The target is a DUF721 domain-containing protein from Candidatus Falkowbacteria, and the sequence shown may be a single domain of it. Its binding site combines a largely nonpolar helical surface, an acidic patch and a neighbouring strand.

Target sequence: MFTPIKNILISNVKSSGFSRQVDAAQAIEFFDKVIVEIFGSNVREKAKALYFKNQSLTIACLSSVFIQEMYLRRSKIIREINKKLGGEVVKSLKFRI

The starting design is a 63-residue minibinder with three helices: DEANLSPEDREIFLNQEFVRLFLRLLNAVQSGAPEEIIRENSRRFERFIREHPEIVAKVLAQQ

The two are predicted to dock like this:
Amino acid sequence: MFTPIKNILISNVKSSGFSRQVDAAQAIEFFDKVIVEIFGSNVREKAKALYFKNQSLTIACLSSVFIQEMYLRRSKIIREINKKLGGEVVKSLKFRI
Amino acid sequence: DEANLSPEDREIFLNQEFVRLFLRLLNAVQSGAPEEIIRENSRRFERFIREHPEIVAKVLAQQ
């Protein structure tokens, strides 16, 4: 079962317009890297990107105090993610607990 | 953690988690990562397929 699924996905990556799903997945991955670069590795326990919808990345945070810290730096976070993506993919961050 | 998401947002979360797991596995194989890393990523990918077969079917059908 798993081997045929891997083969189907590999084929789709090469031959289809999978790029929006890839951009969304990469935005989530790059968010996690970017916040470690800005805040240090302990941030992994405090915030995590959940999903990307309507040009907005939704982020789960442990506390409202940490939401404020992230919000203050939101423009830098967005800029660094988009730099890694090579385009203006993420336009905003949404925070939730 | 997909807790407390609306059904629509949970589906988006799970679709994107599936693609993330696939890309992590693909990148590990293509970069020649240590075999332990490839096996760990493969286990996570396969576990997701077992736990969310309806998500997997939907993502594959969208292609």

All structures and binding effects here are computed estimates that await experimental confirmation. Each mutant is made from, and compared with, the best design so far. Residues belong to the binder unless marked as the target's.

## Mutant 1: Phe13

Phe13, in the first helix, rests against target Leu50 and Tyr51. How does histidine in its place look for binding?

Result: Unremarkable, with predicted binding about unchanged, so phenylalanine stays. Histidine still lies against target Tyr51 and hydrogen-bonds to the backbone of target Leu50, perhaps offsetting lost nonpolar contact.

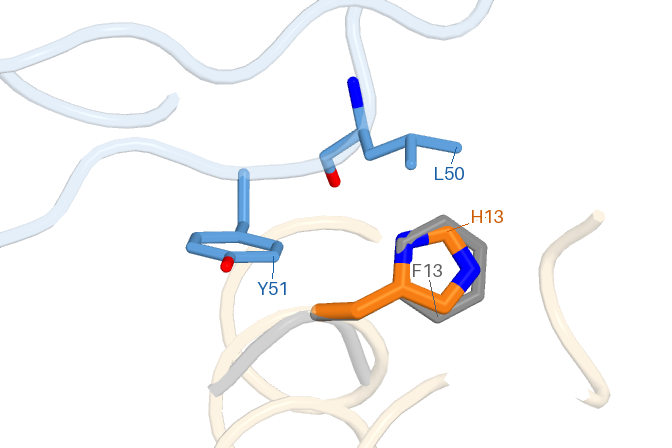
Histidine (orange) in place of Phe13 (gray), with target Leu50 and Tyr51 (blue). Each close-up shows one of several predicted models, with close polar atoms joined by dashes; the description keeps to bonds found in a majority of the models.

## Mutant 2: Glu17 and Leu26

In the first helix, Glu17 has no lasting target contact and Leu26 only grazes target Ile10. Are arginine in place of Glu17 and tyrosine in place of Leu26 expected to increase affinity?

Result: Yes, an increase is expected, and both are carried forward. Tyr26 settles against target Ile10, while Arg17 finds no steady partner. The ring's longer reach is a plausible reason, though neither replacement is tested alone.

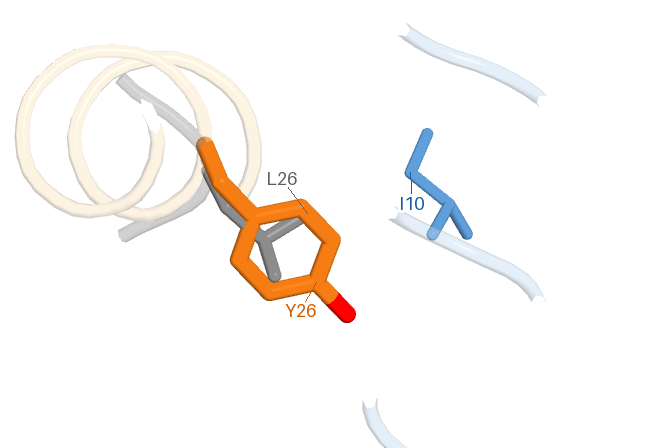
Tyrosine in place of Leu26, with target Ile10.

## Mutant 3: Ile12 and Gln16

Along the first helix, Ile12 touches target Tyr51 and Lys53. Gln16 sits among target Ala24, Ile28, Tyr51 and Phe52, hydrogen-bonding to the backbone of the last. True or false: tyrosine in place of Ile12, with asparagine in place of Gln16, strengthens predicted binding.

Result: False; predicted binding gets weaker. Tyr12 keeps the same partners and Asn16 keeps the hydrogen bond, but it no longer packs against target Ala24 or Phe52. The shorter amide may underfill this space, although the tyrosine could also contribute.

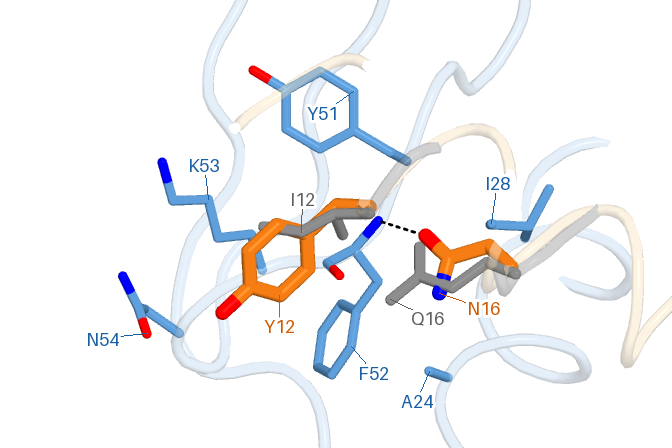
Asparagine in place of Gln16 and tyrosine in place of Ile12, with target Ala24, Ile28, Tyr51, Phe52 and Lys53.

## Mutant 4: Asn4

Asn4, in the opening loop, hydrogen-bonds through its backbone to target Arg96. Is a mutant with glycine in its place likely to gain or lose affinity?

Result: Likely neither; predicted affinity holds, and asparagine stays. Gly4 only brushes target Arg96, while Arg50 gains contact with target Phe2. The loop's hydrogen bond seems to matter little.

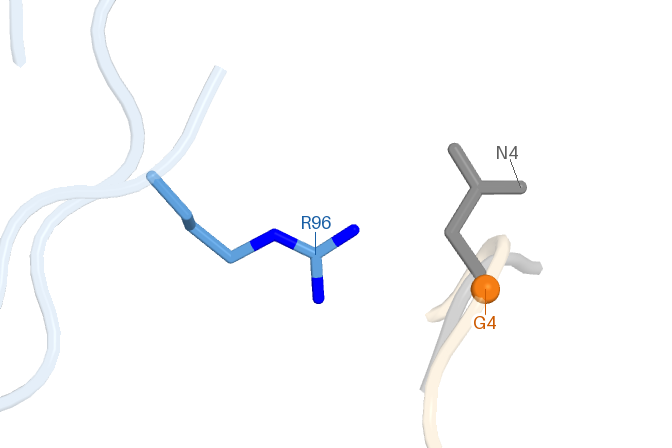
Glycine in place of Asn4, with target Arg96.

## Mutant 5: Glu2 and Val19

Glu2, in the opening loop, has no steady target partner; Val19, in the first helix, meets target Phe18, Gln21 and Ala25. How do valine in place of Glu2 and leucine in place of Val19 look for binding?

Result: Unremarkable, with computed binding much the same, and neither is kept. Val2 remains unengaged. Leu19 adds target Val22 to its partners, while Leu23 moves from that residue to target Val13, suggesting that packing is mostly redistributed.

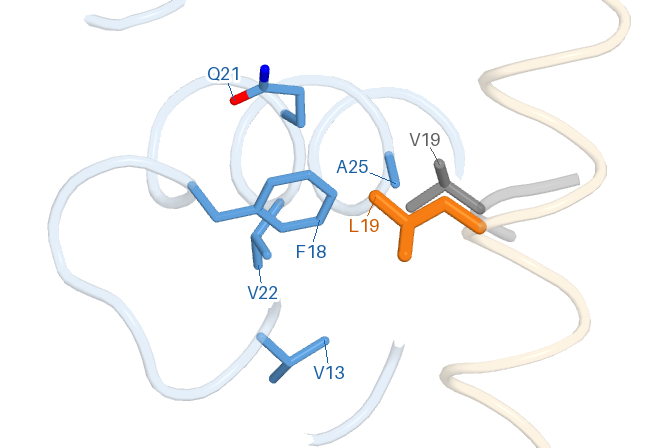
Leucine in place of Val19, with target Val13, Phe18, Gln21, Val22 and Ala25.

## Mutant 6: Arg24

Arg24, in the first helix, forms a salt bridge with target Glu29. Is glutamate in its place expected to increase affinity?

Result: No; a decrease is expected. Glu24 has no lasting target contact, and Arg20 also loses its bridge to target Glu29. An acid facing another acid probably disrupts the whole charged cluster.

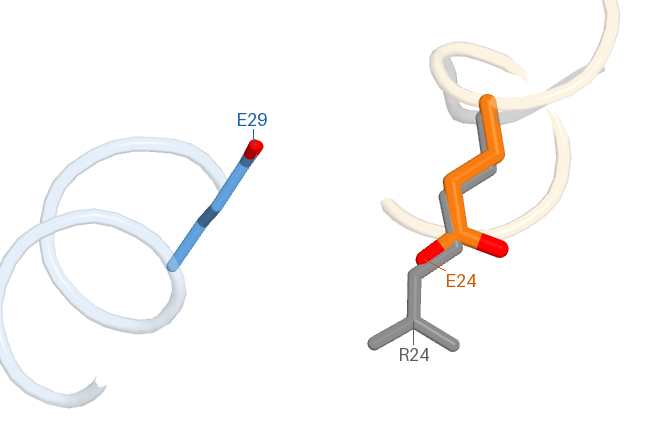
Glutamate in place of Arg24, with target Glu29.

## Mutant 7: Phe22

Phe22, in the first helix, lies against target Leu9, Ile10 and Val13. True or false: tryptophan in its place strengthens modelled binding.

Result: False; modelled binding weakens. Trp22 hydrogen-bonds to the backbone of target Leu9 and reaches target Asn12 and Phe18, but leaves target Ile10. Ile49 also loses target Phe2 and Ile5, so the bulkier ring may gain its contacts at the expense of packing elsewhere.

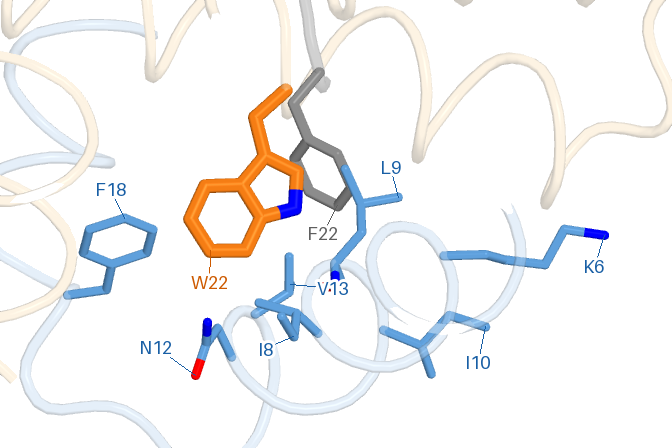
Tryptophan in place of Phe22, with target Leu9, Ile10, Asn12, Val13 and Phe18.

## Mutant 8: Arg20

Arg20, in the first helix, stretches across target Ala25, Ile28 and Glu29, forming a salt bridge with the last. Is a mutant with leucine in its place likely to gain or lose affinity?

Result: It is predicted to lose affinity. Leu20 retains only target Ile28. Arginine probably suits this spot because its long stem packs while its charged tip pairs with the acid.

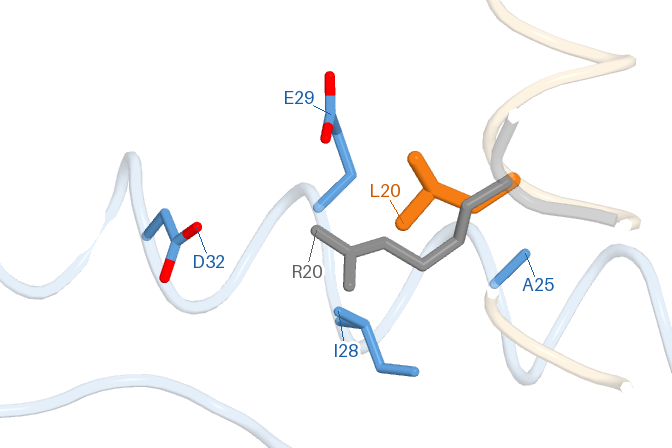
Leucine in place of Arg20, with target Ala25, Ile28, Glu29 and Asp32.

## Mutant 9: Phe13 again

With Arg17 and Tyr26 now present, Phe13 still touches target Leu50 and Tyr51. How does histidine in its place look for binding here?

Result: Poor; predicted binding deteriorates. Histidine again bonds to the backbone of target Leu50 and touches target Tyr51, so its contacts do not explain the difference from mutant 1.

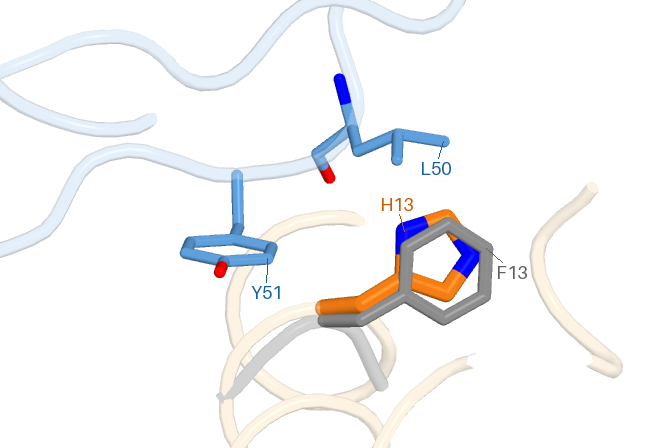
Histidine in place of Phe13, with target Leu50 and Tyr51.

## Mutant 10: Leu5 and Ile49

Leu5, in the opening loop, leans on target Tyr51; Ile49, in the second helix, meets target Phe2 and Ile5. Are glutamine in place of Leu5 and lysine in place of Ile49 expected to increase affinity?

Result: No; a large decrease is expected. Gln5 merely skims target Tyr51 and Arg96, and Lys49 keeps only target Ile5. Both put polar groups where nonpolar ones packed, a likely cost that cannot be divided between them.

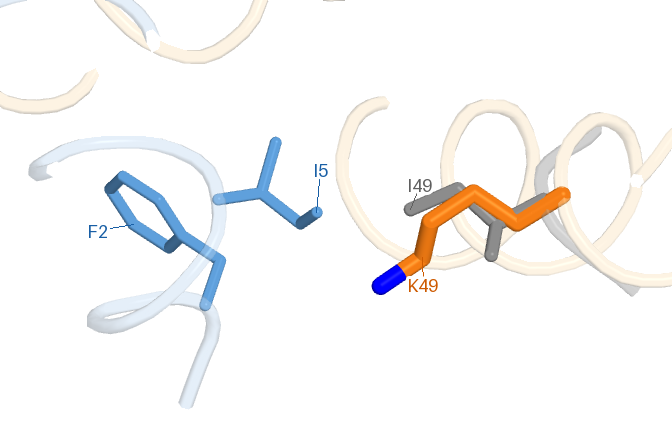
Lysine in place of Ile49, with target Phe2 and Ile5.

## Mutant 11: Gln16

Gln16 fits among target Ala24, Ile28, Tyr51 and Phe52 and bonds to the target's backbone. True or false: tyrosine in its place strengthens predicted binding.

Result: False; predicted binding is far weaker. The complex cannot be modelled reliably, so the new contacts are unknown. A rigid ring may be too large for the space that glutamine fills.

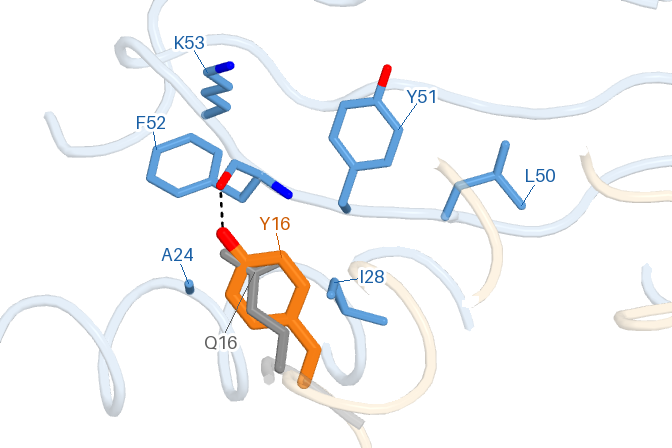
Tyrosine in place of Gln16, with target Ala24, Ile28, Tyr51 and Phe52.

## Mutant 12: Asp9 and Tyr26

In the first helix, Asp9 touches and hydrogen-bonds to target Tyr51 and pairs with target Lys53, while Tyr26 covers target Ile10. Is a mutant with glutamate in place of Asp9 and proline in place of Tyr26 likely to gain or lose affinity?

Result: A loss is predicted. Glu9 keeps target Tyr51 but switches its salt bridge to target Arg96, and Leu5 and Phe13 both lose target Tyr51. Pro26 has no steady partner and may distort the helix. Either replacement could be responsible.

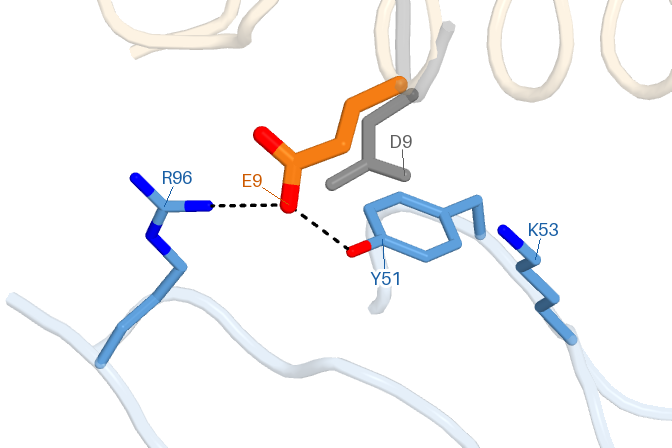
Glutamate in place of Asp9, with target Tyr51, Lys53 and Arg96.

## Mutant 13: Val19 and Leu23

Val19 meets target Phe18, Gln21 and Ala25; Leu23, a helical turn away, meets target Val22. How do leucine in place of Val19 and serine in place of Leu23 look for binding?

Result: Very poor; computed binding deteriorates sharply. Leu19 loses target Ala25, and Ser23 scarcely reaches target Val22. Because Leu19 is tolerated in mutant 5, the small, polar serine is the likelier cause, though it is not tested alone.

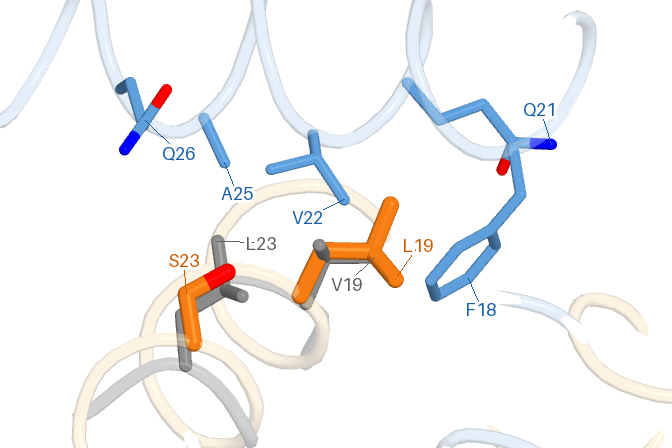
Leucine in place of Val19 and serine in place of Leu23, with target Phe18, Gln21, Val22 and Ala25.

## Mutant 14: Leu5 and Phe18

Leu5 rests on target Tyr51, and the binder's Phe18, in the first helix, on target Leu9. Are glutamine in place of Leu5 and lysine in place of Phe18 expected to increase affinity?

Result: No; a steep decrease is expected. Gln5 only grazes target Tyr51 and Arg96, and Lys18 holds no steady contact. The binder shifts, with Phe22 and Tyr26 losing target Ile10. Removing nonpolar anchors at separate spots probably unseats it.

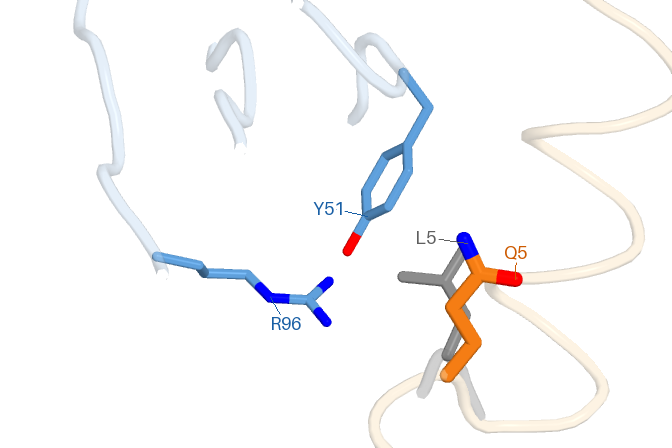
Glutamine in place of Leu5, with target Tyr51 and Arg96 and the earlier binder overlaid on the new pose.

## Mutant 15: Gln63

Gln63, at the binder's C-terminus, touches target Asn12 and Phe18 and hydrogen-bonds to the former. True or false: isoleucine in its place strengthens predicted binding.

Result: True, predicted binding improves, and the replacement is carried forward. Ile63 keeps both partners without the hydrogen bond, and Arg50 gains contact with target Phe2. A nonpolar side chain beside the ring of target Phe18 may be worth more than a hydrogen bond that competes with water.

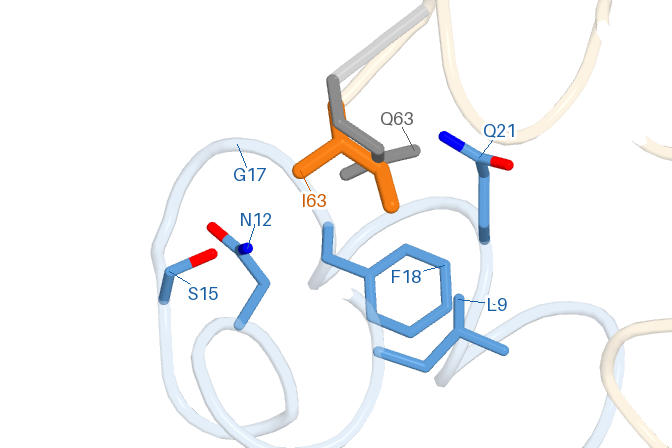
Isoleucine in place of Gln63, with target Asn12 and Phe18.

## Mutant 16: Asp1 and Leu5

In the opening loop, Asp1 has no lasting target contact and Leu5 touches target Tyr51. Is a mutant with arginine in place of Asp1 and methionine in place of Leu5 likely to gain or lose affinity?

Result: Likely neither; modelled affinity holds, and the pair is not kept. Arg1 reaches target Ala60, and Met5 touches target Leu50 and Tyr51. Methionine seems to fill leucine's nonpolar role, with no evident benefit from the extra contacts.

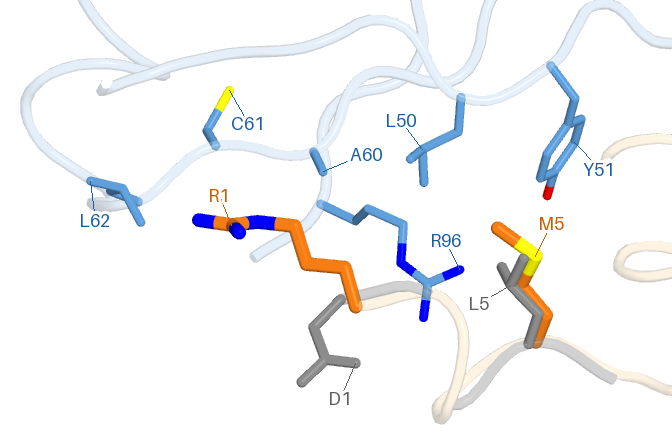
Methionine in place of Leu5 and arginine in place of Asp1, with target Leu50, Tyr51 and Ala60.

## The resulting design

The best design overall has arginine in place of Glu17, tyrosine in place of Leu26 and isoleucine in place of Gln63. It is predicted to bind far better than the starting design, and its interface is modelled with confidence.

Final sequence: DEANLSPEDREIFLNQRFVRLFLRLYNAVQSGAPEEIIRENSRRFERFIREHPEIVAKVLAQI

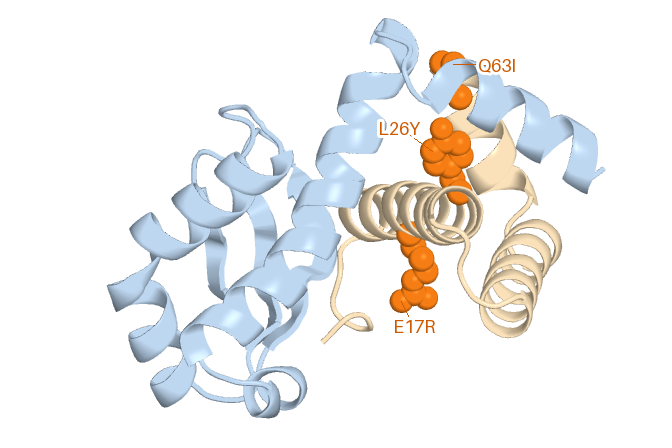
The whole final complex, with the target pale blue, the binder pale orange and the replaced side chains as orange spheres.

## What this target wants

The predictions favor a first helix that carries most of the interface. Its Phe18, Val19, Phe22, Leu23 and Tyr26 provide nonpolar or aromatic cover for target Leu9, Ile10, Val13, Phe18 and Val22. Nonpolar side chains also appear to suit position 49, against target Phe2 and Ile5, and position 63, beside target Phe18.

Along the target's strand, the favored choices are leucine or methionine at binder position 5, phenylalanine at 13 and glutamine at 16, with Asp9 bridging to target Lys53. Arginines at 20 and 24 complement target Glu29.

The predictions argue against removing those positive charges or adding bulk at 16 or 22. Paired replacements also cast doubt, less directly, on polar residues at 5, 18, 23 and 49, a shorter amide at 16 and proline at 26. A new hydrogen bond is best not bought at the cost of existing nonpolar packing.